# Antibody Fv variants against a DUF3783 domain-containing protein

The target is a DUF3783 domain-containing protein from Oscillospiraceae, possibly just one domain of it. Its binding site combines a helical face with neighbouring loops.

Target sequence: MTKVLLYNIEKGKAAKIKMLCHKLNIASQTVSKEEFGLKLKSLLGLDDDKTVKADSDFDEEMLYLADFYGAMLNIFLNQLKRQKTPVALKAVKTDTNIEFTSYELYREISAEREVLNNK

Starting Fv: VH: QVQLVQSGAEVKKPGSSVKVSCKASGYTFTTGLLSWVRQAPGQGLEYLGYIFALLDFSNYNDKFKGRVTITADKSTSTAYMELSSLRSEDTAVYYCARQKRPTDPNGLDVWGQGTMVTVSS VL: DVVMTQSPLSLPVTLGQPASISCRSSQSLLHSNGDTLLYWFQQRPGQSPRRLIYKASIRSSGVPDRFSGSGSGTDFTLKISRVEAEDVGVYYCMQDLFWPITFGQGTKLEIK

Predicted complex (target, then binder):
């Protein structure tokens, strides 16, 4: 099922992103800080592992984009810019990153951004 | 009954533009994608791009970047495809086709009747 | 762009005999949600394309059960169990997993 997970996004901005999801018939969910140590696979209901890893906090805005295909991702990303709700950290679900916790995903994509920015 | 009805045939000179219309009925136009596909005589199908009218957002195949514009009028449930700087190789039948929703992987399930555009000097 | 390759490009068939059309994609068309975004279209002479099969194997409403789609990953087949005169036309495979939508070259089916 196509779904967007929202992290650390201010209430008004999150409401705009959720409304966009609604218009696109996409599920959306705000992830609470208590859930940052839970596997993304478990957050999406793909297993029932309730294990939460300790020391899993971060404050930066992030989106996790699950099961997008065809025109959907392009529409969604363009509309984030158009409606002035950009989110710097975004990741598309893969067979690899679905096994991460939200915190581990954050570390991974933040590290990738640092490498690209440092040339 | 879901229908896509296109404007009539056009004959154009090289360097000019053509604008083809596609009027939708029998479904919620704004929540679907409306695509344009062309077919040169005796040739296969070539995808041009789409519009999502609810958000007034279009995307185009890079092969036609800068020459194609796809728009919609929500009040009349009508999409338009405009192709500029026409060349003889743009001679084709132009089809509109829809996908019921961006989240529905049913593909291009309803097609218009086609519009012949002939580009000749 | 994802390349869609059909075989054969011309398919003369005796009326009442089976026909088989192959489509190969340059990338897997299996989405992580389990759907395979491969489609088959029929275009009769002088007509618009008509969707026959979606999600590789699901027959569109009103399509006779002599049409069937199969395959997974990168290799797909459209079969007609018994060709009828009305089946004359060009058949296209299409993918809609990756931007942009791409089509196969088409397979022209004729009665010999």
């Amino acid at each position: 099922m196509t779904k967007v997970l929202l992290y650390n996004i201010e209430k008004g901005k999150a409401a705009k992103i959720k409304m966009l999801c609604h218009k696109l018939n996409i599920a959306s969910q705000t992830v609470s800080k208590e859930e940052f140590g839970l596997k993304l696979k478990s957050l999406l209901g793909l297993d029932d592992d309730k294990t939460v890893k300790a020391d899993s906090d971060f404050d930066e805005e992030m989106l996790y984009l699950a099961d997008f295909y065809g025109a959907m991702l392009n529409i969604f990303l363009n509309q984030l810019k158009r409606q002035k709700t950009p989110v710097a950290l975004k990741a598309v679900k893969t067979d690899t990153n679905i096994e991460f916790t939200s915190y581990e995903l954050y570390r991974e994509i933040s590290a990738e951004r640092e490498v690209l920015n440092n040339k | 009954q879901v229908q896509l009805v296109q404007s009539g045939a056009e004959v154009k000179k090289p360097g000019s533009s053509v604008k083809v219309s596609c009027k939708a009925s029998g479904y919620t136009f704004t929540t679907g994608l409306l695509s344009w596909v062309r077919q040169a005589p005796g040739q296969g199908l070539e995808y041009l791009g789409y519009i999502f009218a609810l958000l007034d957002f279009s995307n185009y195949n890079d092969k036609f970047k800068g020459r194609v514009t796809i728009t919609a009028d929500k009040s009349t449930s009508t999409a338009y495809m405009e192709l500029s700087s026409l060349r003889s190789e743009d001679t084709a039948v132009y089809y509109c086709a829809r996908q019921k929703r961006p989240t529905d992987p049913n593909g291009l399930d309803v097609w218009g009747q086609g519009t012949m555009v002939t580009v000749s000097s | 762009d994802v390349v869609m390759t059909q075989s054969p490009l011309s398919l003369p068939v005796t009326l009442g005999q089976p026909a088989s059309i192959s489509c190969r994609s340059s990338q897997s068309l299996l989405h992580s949600n389990g759907d395979t975004l491969l489609y088959w279209f029929q275009q009769r002479p002088g007509q618009s394309p008509r969707r026959l099969i979606y999600k590789a194997s699901i027959r569109s409403s009103g399509v006779p059960d002599r049409f069937s789609g199969s395959g997974s990953g990168t290799d797909f087949t459209l079969k007609i169990s018994r060709v009828e005169a009305e089946d004359v036309g060009v058949y296209y495979c299409m993918q809609d997993l990756f931007w942009p939508i791409t089509f196969g070259q088409g397979t022209k089916l004729e009665i010999k």

All structures and outcomes here come from computational prediction and assessment of the interface, not from measurement. Numbering is sequential along each chain. Binder residues are marked VH or VL, and unmarked residues belong to the target. Each mutant is made from, and compared with, the template, meaning the best design so far.

In the starting model, CDR-H2 lies against the target's helices at Lys23, Leu24 and the stretch from Ala71 to Arg82. CDR-H3 reaches Tyr69 and Met72, while CDR-L1 and CDR-L3 meet the segment from Asp67 to Gly70.

## CDR-L1 and the target's Asp67 loop

Changing VL His31 to Gly and VL Ser32 to Thr increases the binder's predicted affinity. The histidine rests against Asp67, Phe68 and Tyr69 and hydrogen bonds to the Phe68 backbone, whereas glycine has no lasting contact. Threonine keeps serine's hydrogen bond to Asp67 and adds packing and a backbone hydrogen bond with Lys93. VL Asn33 also gains a backbone hydrogen bond to Asp67. Removing the ring may let the loop settle differently, although neither substitution is tested alone. Both enter the template.

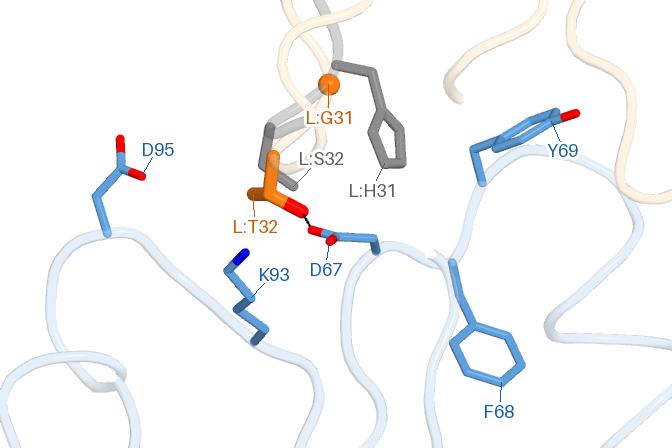
VL His31 to Gly and VL Ser32 to Thr, with old side chains gray, new ones orange, and target residues including Asp67, Tyr69 and Lys93 blue. In every panel, a dashed line is a polar contact in that particular model; a bond that most other predictions lack is treated as absent in the text.

The mutant with VL Asn33 to Ser and VL Leu37 to Thr is expected to lose affinity. Serine preserves asparagine's packing and backbone hydrogen bond with Asp67, but the shorter, more polar threonine gives up leucine's contact with Tyr69. Lost nonpolar cover for that ring is the likelier cause, though the pairing leaves this open. The template stays as it is.

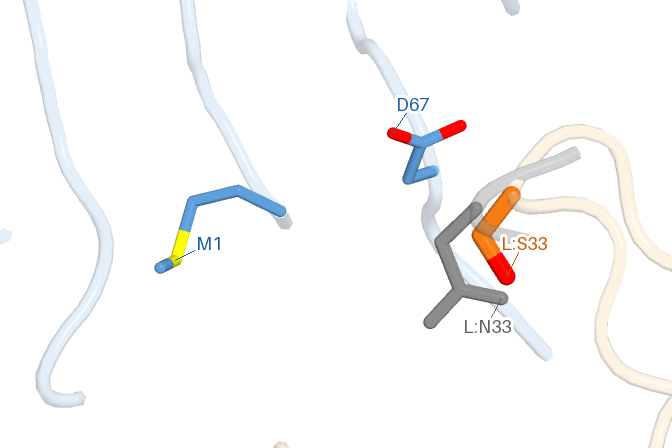
VL Asn33 to Ser, beside target Met1 and Asp67.

## The helical face and the surrounding CDRs

With VH Leu55 to Ile and VH Asp104 to Ser, the complex is predicted to bind about as tightly as the template. Isoleucine retains leucine's contact with Gln79 and backbone hydrogen bond to Arg82, and it reaches Lys23, as does VH Leu54. Serine loses the aspartate's glancing contact with Tyr69, while VL Asn33 gains a backbone hydrogen bond to that residue. These shifts may be minor or may cancel, and neither substitution is kept.

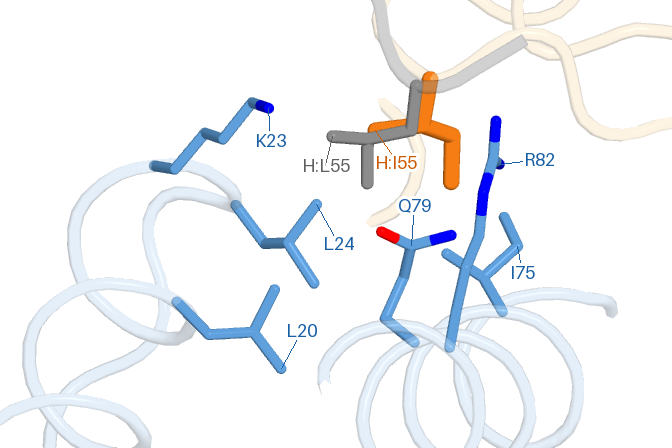
VH Leu55 to Ile, near target Lys23, Gln79 and Arg82.

The computed verdict on VH Leu55 to Val is improved binding. Like leucine, valine lies against Gln79 and makes the backbone hydrogen bond to Arg82. The added contact is next door, between VH Leu54 and Lys23, but it also appears in the preceding mutant and so hardly explains the gain by itself. A compact nonpolar side chain may simply fit the helices more easily. VH Val55 joins the template.

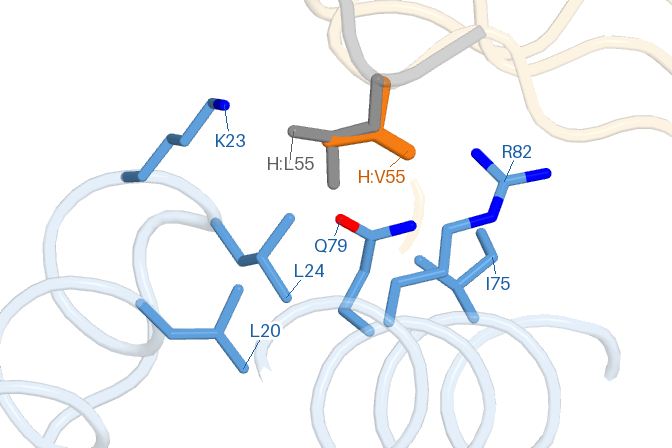
VH Leu55 to Val, with target Lys23, Leu24, Ile75, Gln79 and Arg82.

For VH Val55 to Gln, the prediction reads as a large loss in affinity. Glutamine keeps valine's contacts and adds a hydrogen bond to Gln79, so lost contacts are not the explanation. With Leu20, Leu24 and Ile75 nearby, the longer amide side chain may give up more in shedding water than the new bond repays. Valine stays.

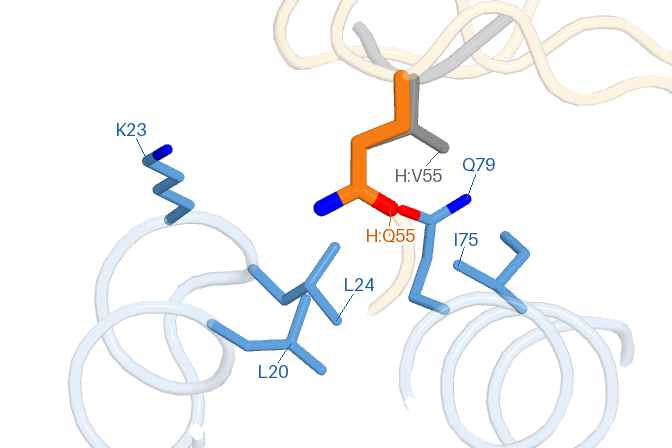
VH Val55 to Gln, among target Leu20, Leu24, Ile75 and Gln79.

Modelled affinity following VH Leu33 to Pro and VL Gly31 to Ala turns out lower. The leucine only grazes Ala71 and Ile75, and proline has no consistent contact. Alanine sits more firmly against Tyr69 than glycine does, but VL Asn33 loses its backbone hydrogen bond to Asp67. Both substitutions restrict backbone geometry, so either could disturb its loop. Neither is carried forward.

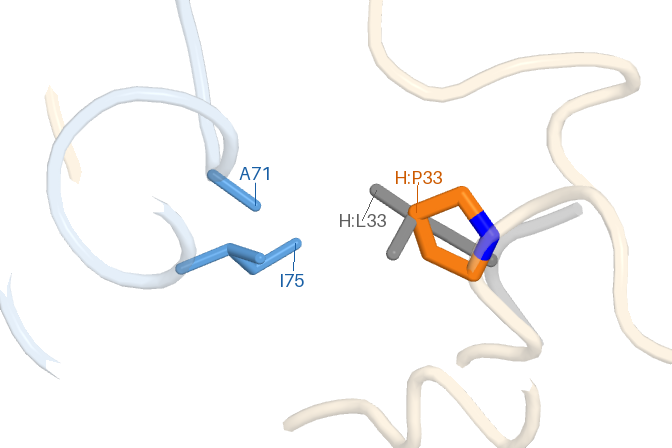
VH Leu33 to Pro, opposite target Ala71 and Ile75.

Within the binder, VH Phe52 to Leu increases predicted affinity. Phenylalanine touches Leu24 and Ile75, while leucine keeps only Ile75. Across the interface, however, VL Thr32 gains hydrogen bonding to Tyr69, including through backbone, and VL Trp99 comes to rest on Ala71. The smaller hydrophobic side chain plausibly lets the whole Fv seat better. The template takes VH Leu52.

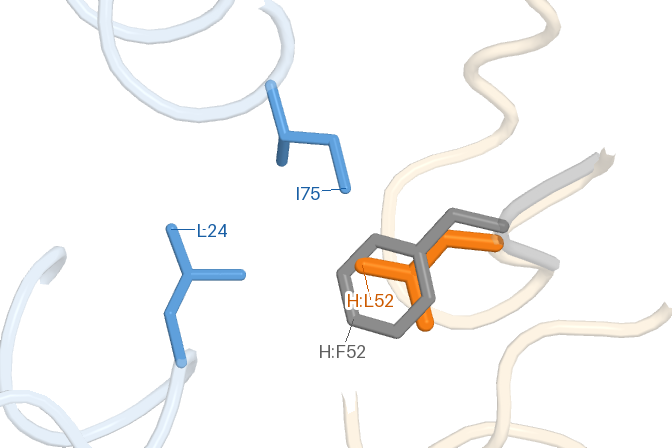
VH Phe52 to Leu, beside target Leu24 and Ile75.

The VH Val55 to Asp mutant is predicted to suffer a large drop in affinity. In the current template, valine lies against Lys23 and Gln79. Aspartate keeps Gln79 and makes a backbone hydrogen bond to Arg82, but loses Lys23 and forms no salt bridge with either basic residue. Partly burying an unpaired charge is a likely penalty, and the substitution is dropped.

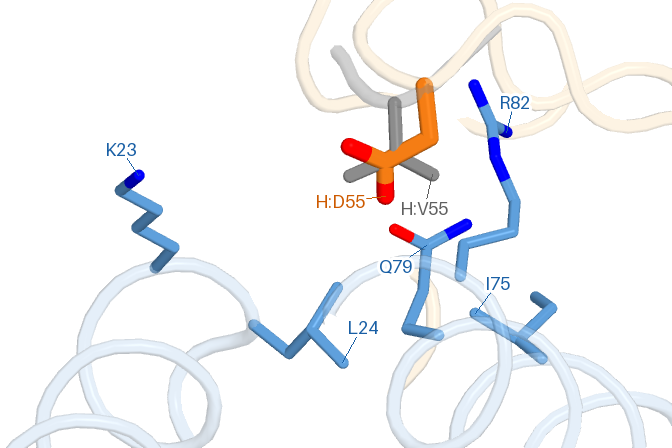
VH Val55 to Asp, near target Lys23, Gln79 and Arg82.

With VH Val55 to Gln, now in the presence of VH Leu52, the modelled complex binds less tightly than the template. Glutamine again packs against and hydrogen bonds to Gln79, with a backbone hydrogen bond to Arg82, but it lacks valine's contact with Lys23. A loss in both backgrounds suggests that nonpolar fit matters more here than added hydrogen bonding. The template keeps valine.

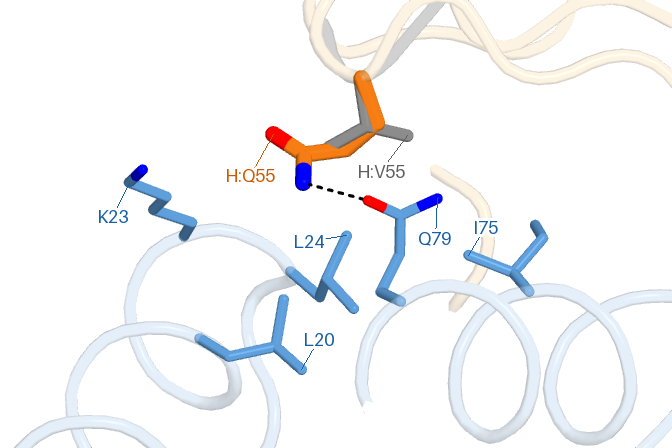
VH Val55 to Gln, with target Lys23, Leu24, Ile75 and Gln79.

## Around the target's Tyr69 and Asn78

The verdict on VH Pro105 to Leu is improved predicted binding. Although the proline touches Tyr69 in the starting model, it has no persistent contact in the current template. Leucine reaches the tyrosine, while VL Asn33 loses its backbone hydrogen bond to Asp67. A longer aliphatic side chain suits an aromatic ring, and that packing, perhaps helped by a freer backbone, appears to outweigh the lost bond. VH Leu105 is carried forward.

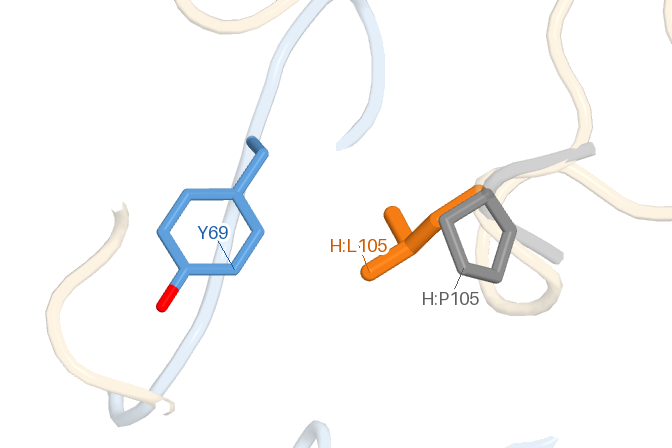
VH Pro105 to Leu, beside target Tyr69.

For VL Gly31 to Phe with VL Asp96 to Gly, the model points to a loss in affinity. Phenylalanine spreads over Asp67, Phe68 and Tyr69, where glycine only brushes Tyr69. At VL position 96, a faint contact with Gly70 disappears. CDR-H3 changes too: VH Gln99 and VH Pro102 gain hydrogen bonds to Tyr69, the latter through backbone, but VH Thr103 loses its packing with Thr2 and Met72 and its hydrogen bond to Asn25. Either substitution could be drawing that loop away from useful contacts, and neither is kept.

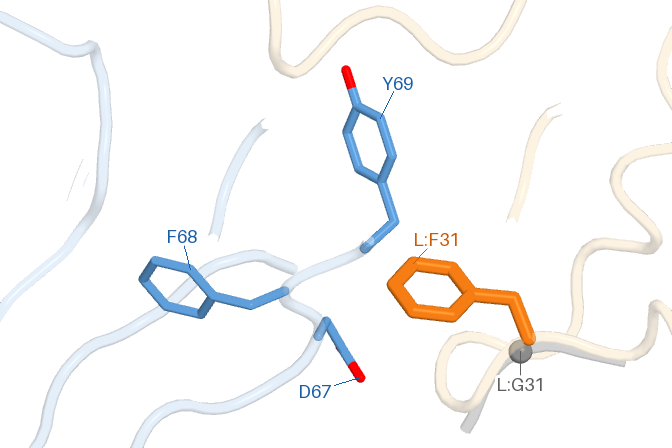
VL Gly31 to Phe, with target Asp67, Phe68 and Tyr69.

Computed affinity after VH Phe57 to Leu turns out essentially unchanged. Both side chains lie against Ile75 and Asn78, which suggests that this patch does not need an aromatic ring. The template retains phenylalanine.

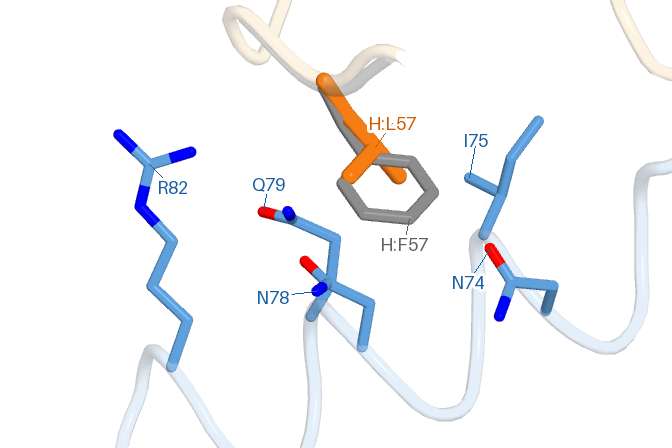
VH Phe57 to Leu, near target Asn74, Ile75 and Asn78.

Changing VL Asn33 to Tyr decreases predicted affinity. Asparagine nestles against Asp67 and Tyr69 and hydrogen bonds to the latter, partly through backbone. The new tyrosine keeps Asp67 but trades Tyr69 for Met1 and Leu46. Its neighbour VL Thr32 gains a hydrogen bond to Lys93 and loses touch with Thr94. The large ring's packing apparently cannot replace the small amide's polar links, so asparagine stays.

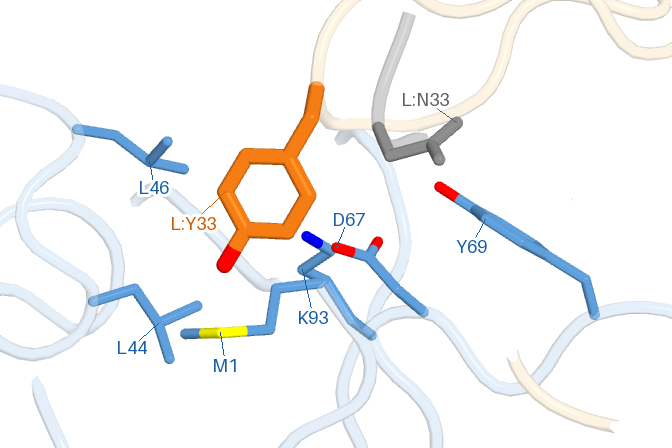
VL Asn33 to Tyr, among target Met1, Leu46, Asp67 and Tyr69.

The VH Phe57 to Val mutant is expected to keep roughly the template's affinity. Valine holds the contacts with Ile75 and Asn78 and adds Gln79, while VH Val55 picks up Leu24. The position seems tolerant of different hydrophobic sizes, and the substitution is not adopted.

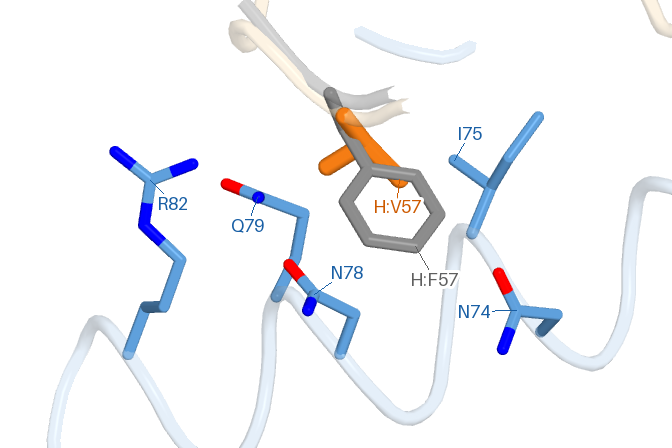
VH Phe57 to Val, near target Ile75, Asn78 and Gln79.

## The whole interface

The best design of the series carries VH Phe52 to Leu, VH Leu55 to Val, VH Pro105 to Leu, VL His31 to Gly and VL Ser32 to Thr. Its predicted binding is far better than that of the starting Fv, and its interface is modelled with confidence.

Final Fv: VH: QVQLVQSGAEVKKPGSSVKVSCKASGYTFTTGLLSWVRQAPGQGLEYLGYILALVDFSNYNDKFKGRVTITADKSTSTAYMELSSLRSEDTAVYYCARQKRPTDLNGLDVWGQGTMVTVSS VL: DVVMTQSPLSLPVTLGQPASISCRSSQSLLGTNGDTLLYWFQQRPGQSPRRLIYKASIRSSGVPDRFSGSGSGTDFTLKISRVEAEDVGVYYCMQDLFWPITFGQGTKLEIK

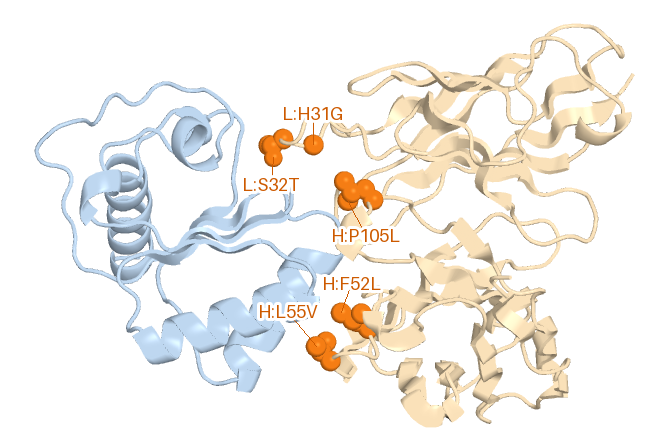
The final complex, with the target pale blue, the binder pale orange and side chains that differ from the start as orange spheres.

On the helical face, the predictions favor hydrophobic side chains of modest size: leucine over phenylalanine at VH position 52, against Ile75, and valine at VH position 55, against Lys23 and Gln79. VH position 57 accepts phenylalanine, leucine or valine about equally. VH Tyr50, VH Leu54 and VL Trp99 complete this surface, and VH Arg101, VH Pro102 and VH Thr103 cover the patch around Asn25 and Met72, though none of these is varied.

Around Tyr69, the predictions favor nonpolar cover from VH Leu105 and probably VL Leu37, alongside VL Leu97, whose backbone pairs with that of Gly70. Small polar side chains, VL Thr32 and VL Asn33, supply hydrogen bonds to this loop. Glycine appears preferable at VL position 31, although every comparison there involves a second substitution.

The predictions argue against glutamine or aspartate at VH position 55 and tyrosine at VL position 33. More tentatively, they disfavor added bulk at VL position 31, even when it brings more local contact with the target.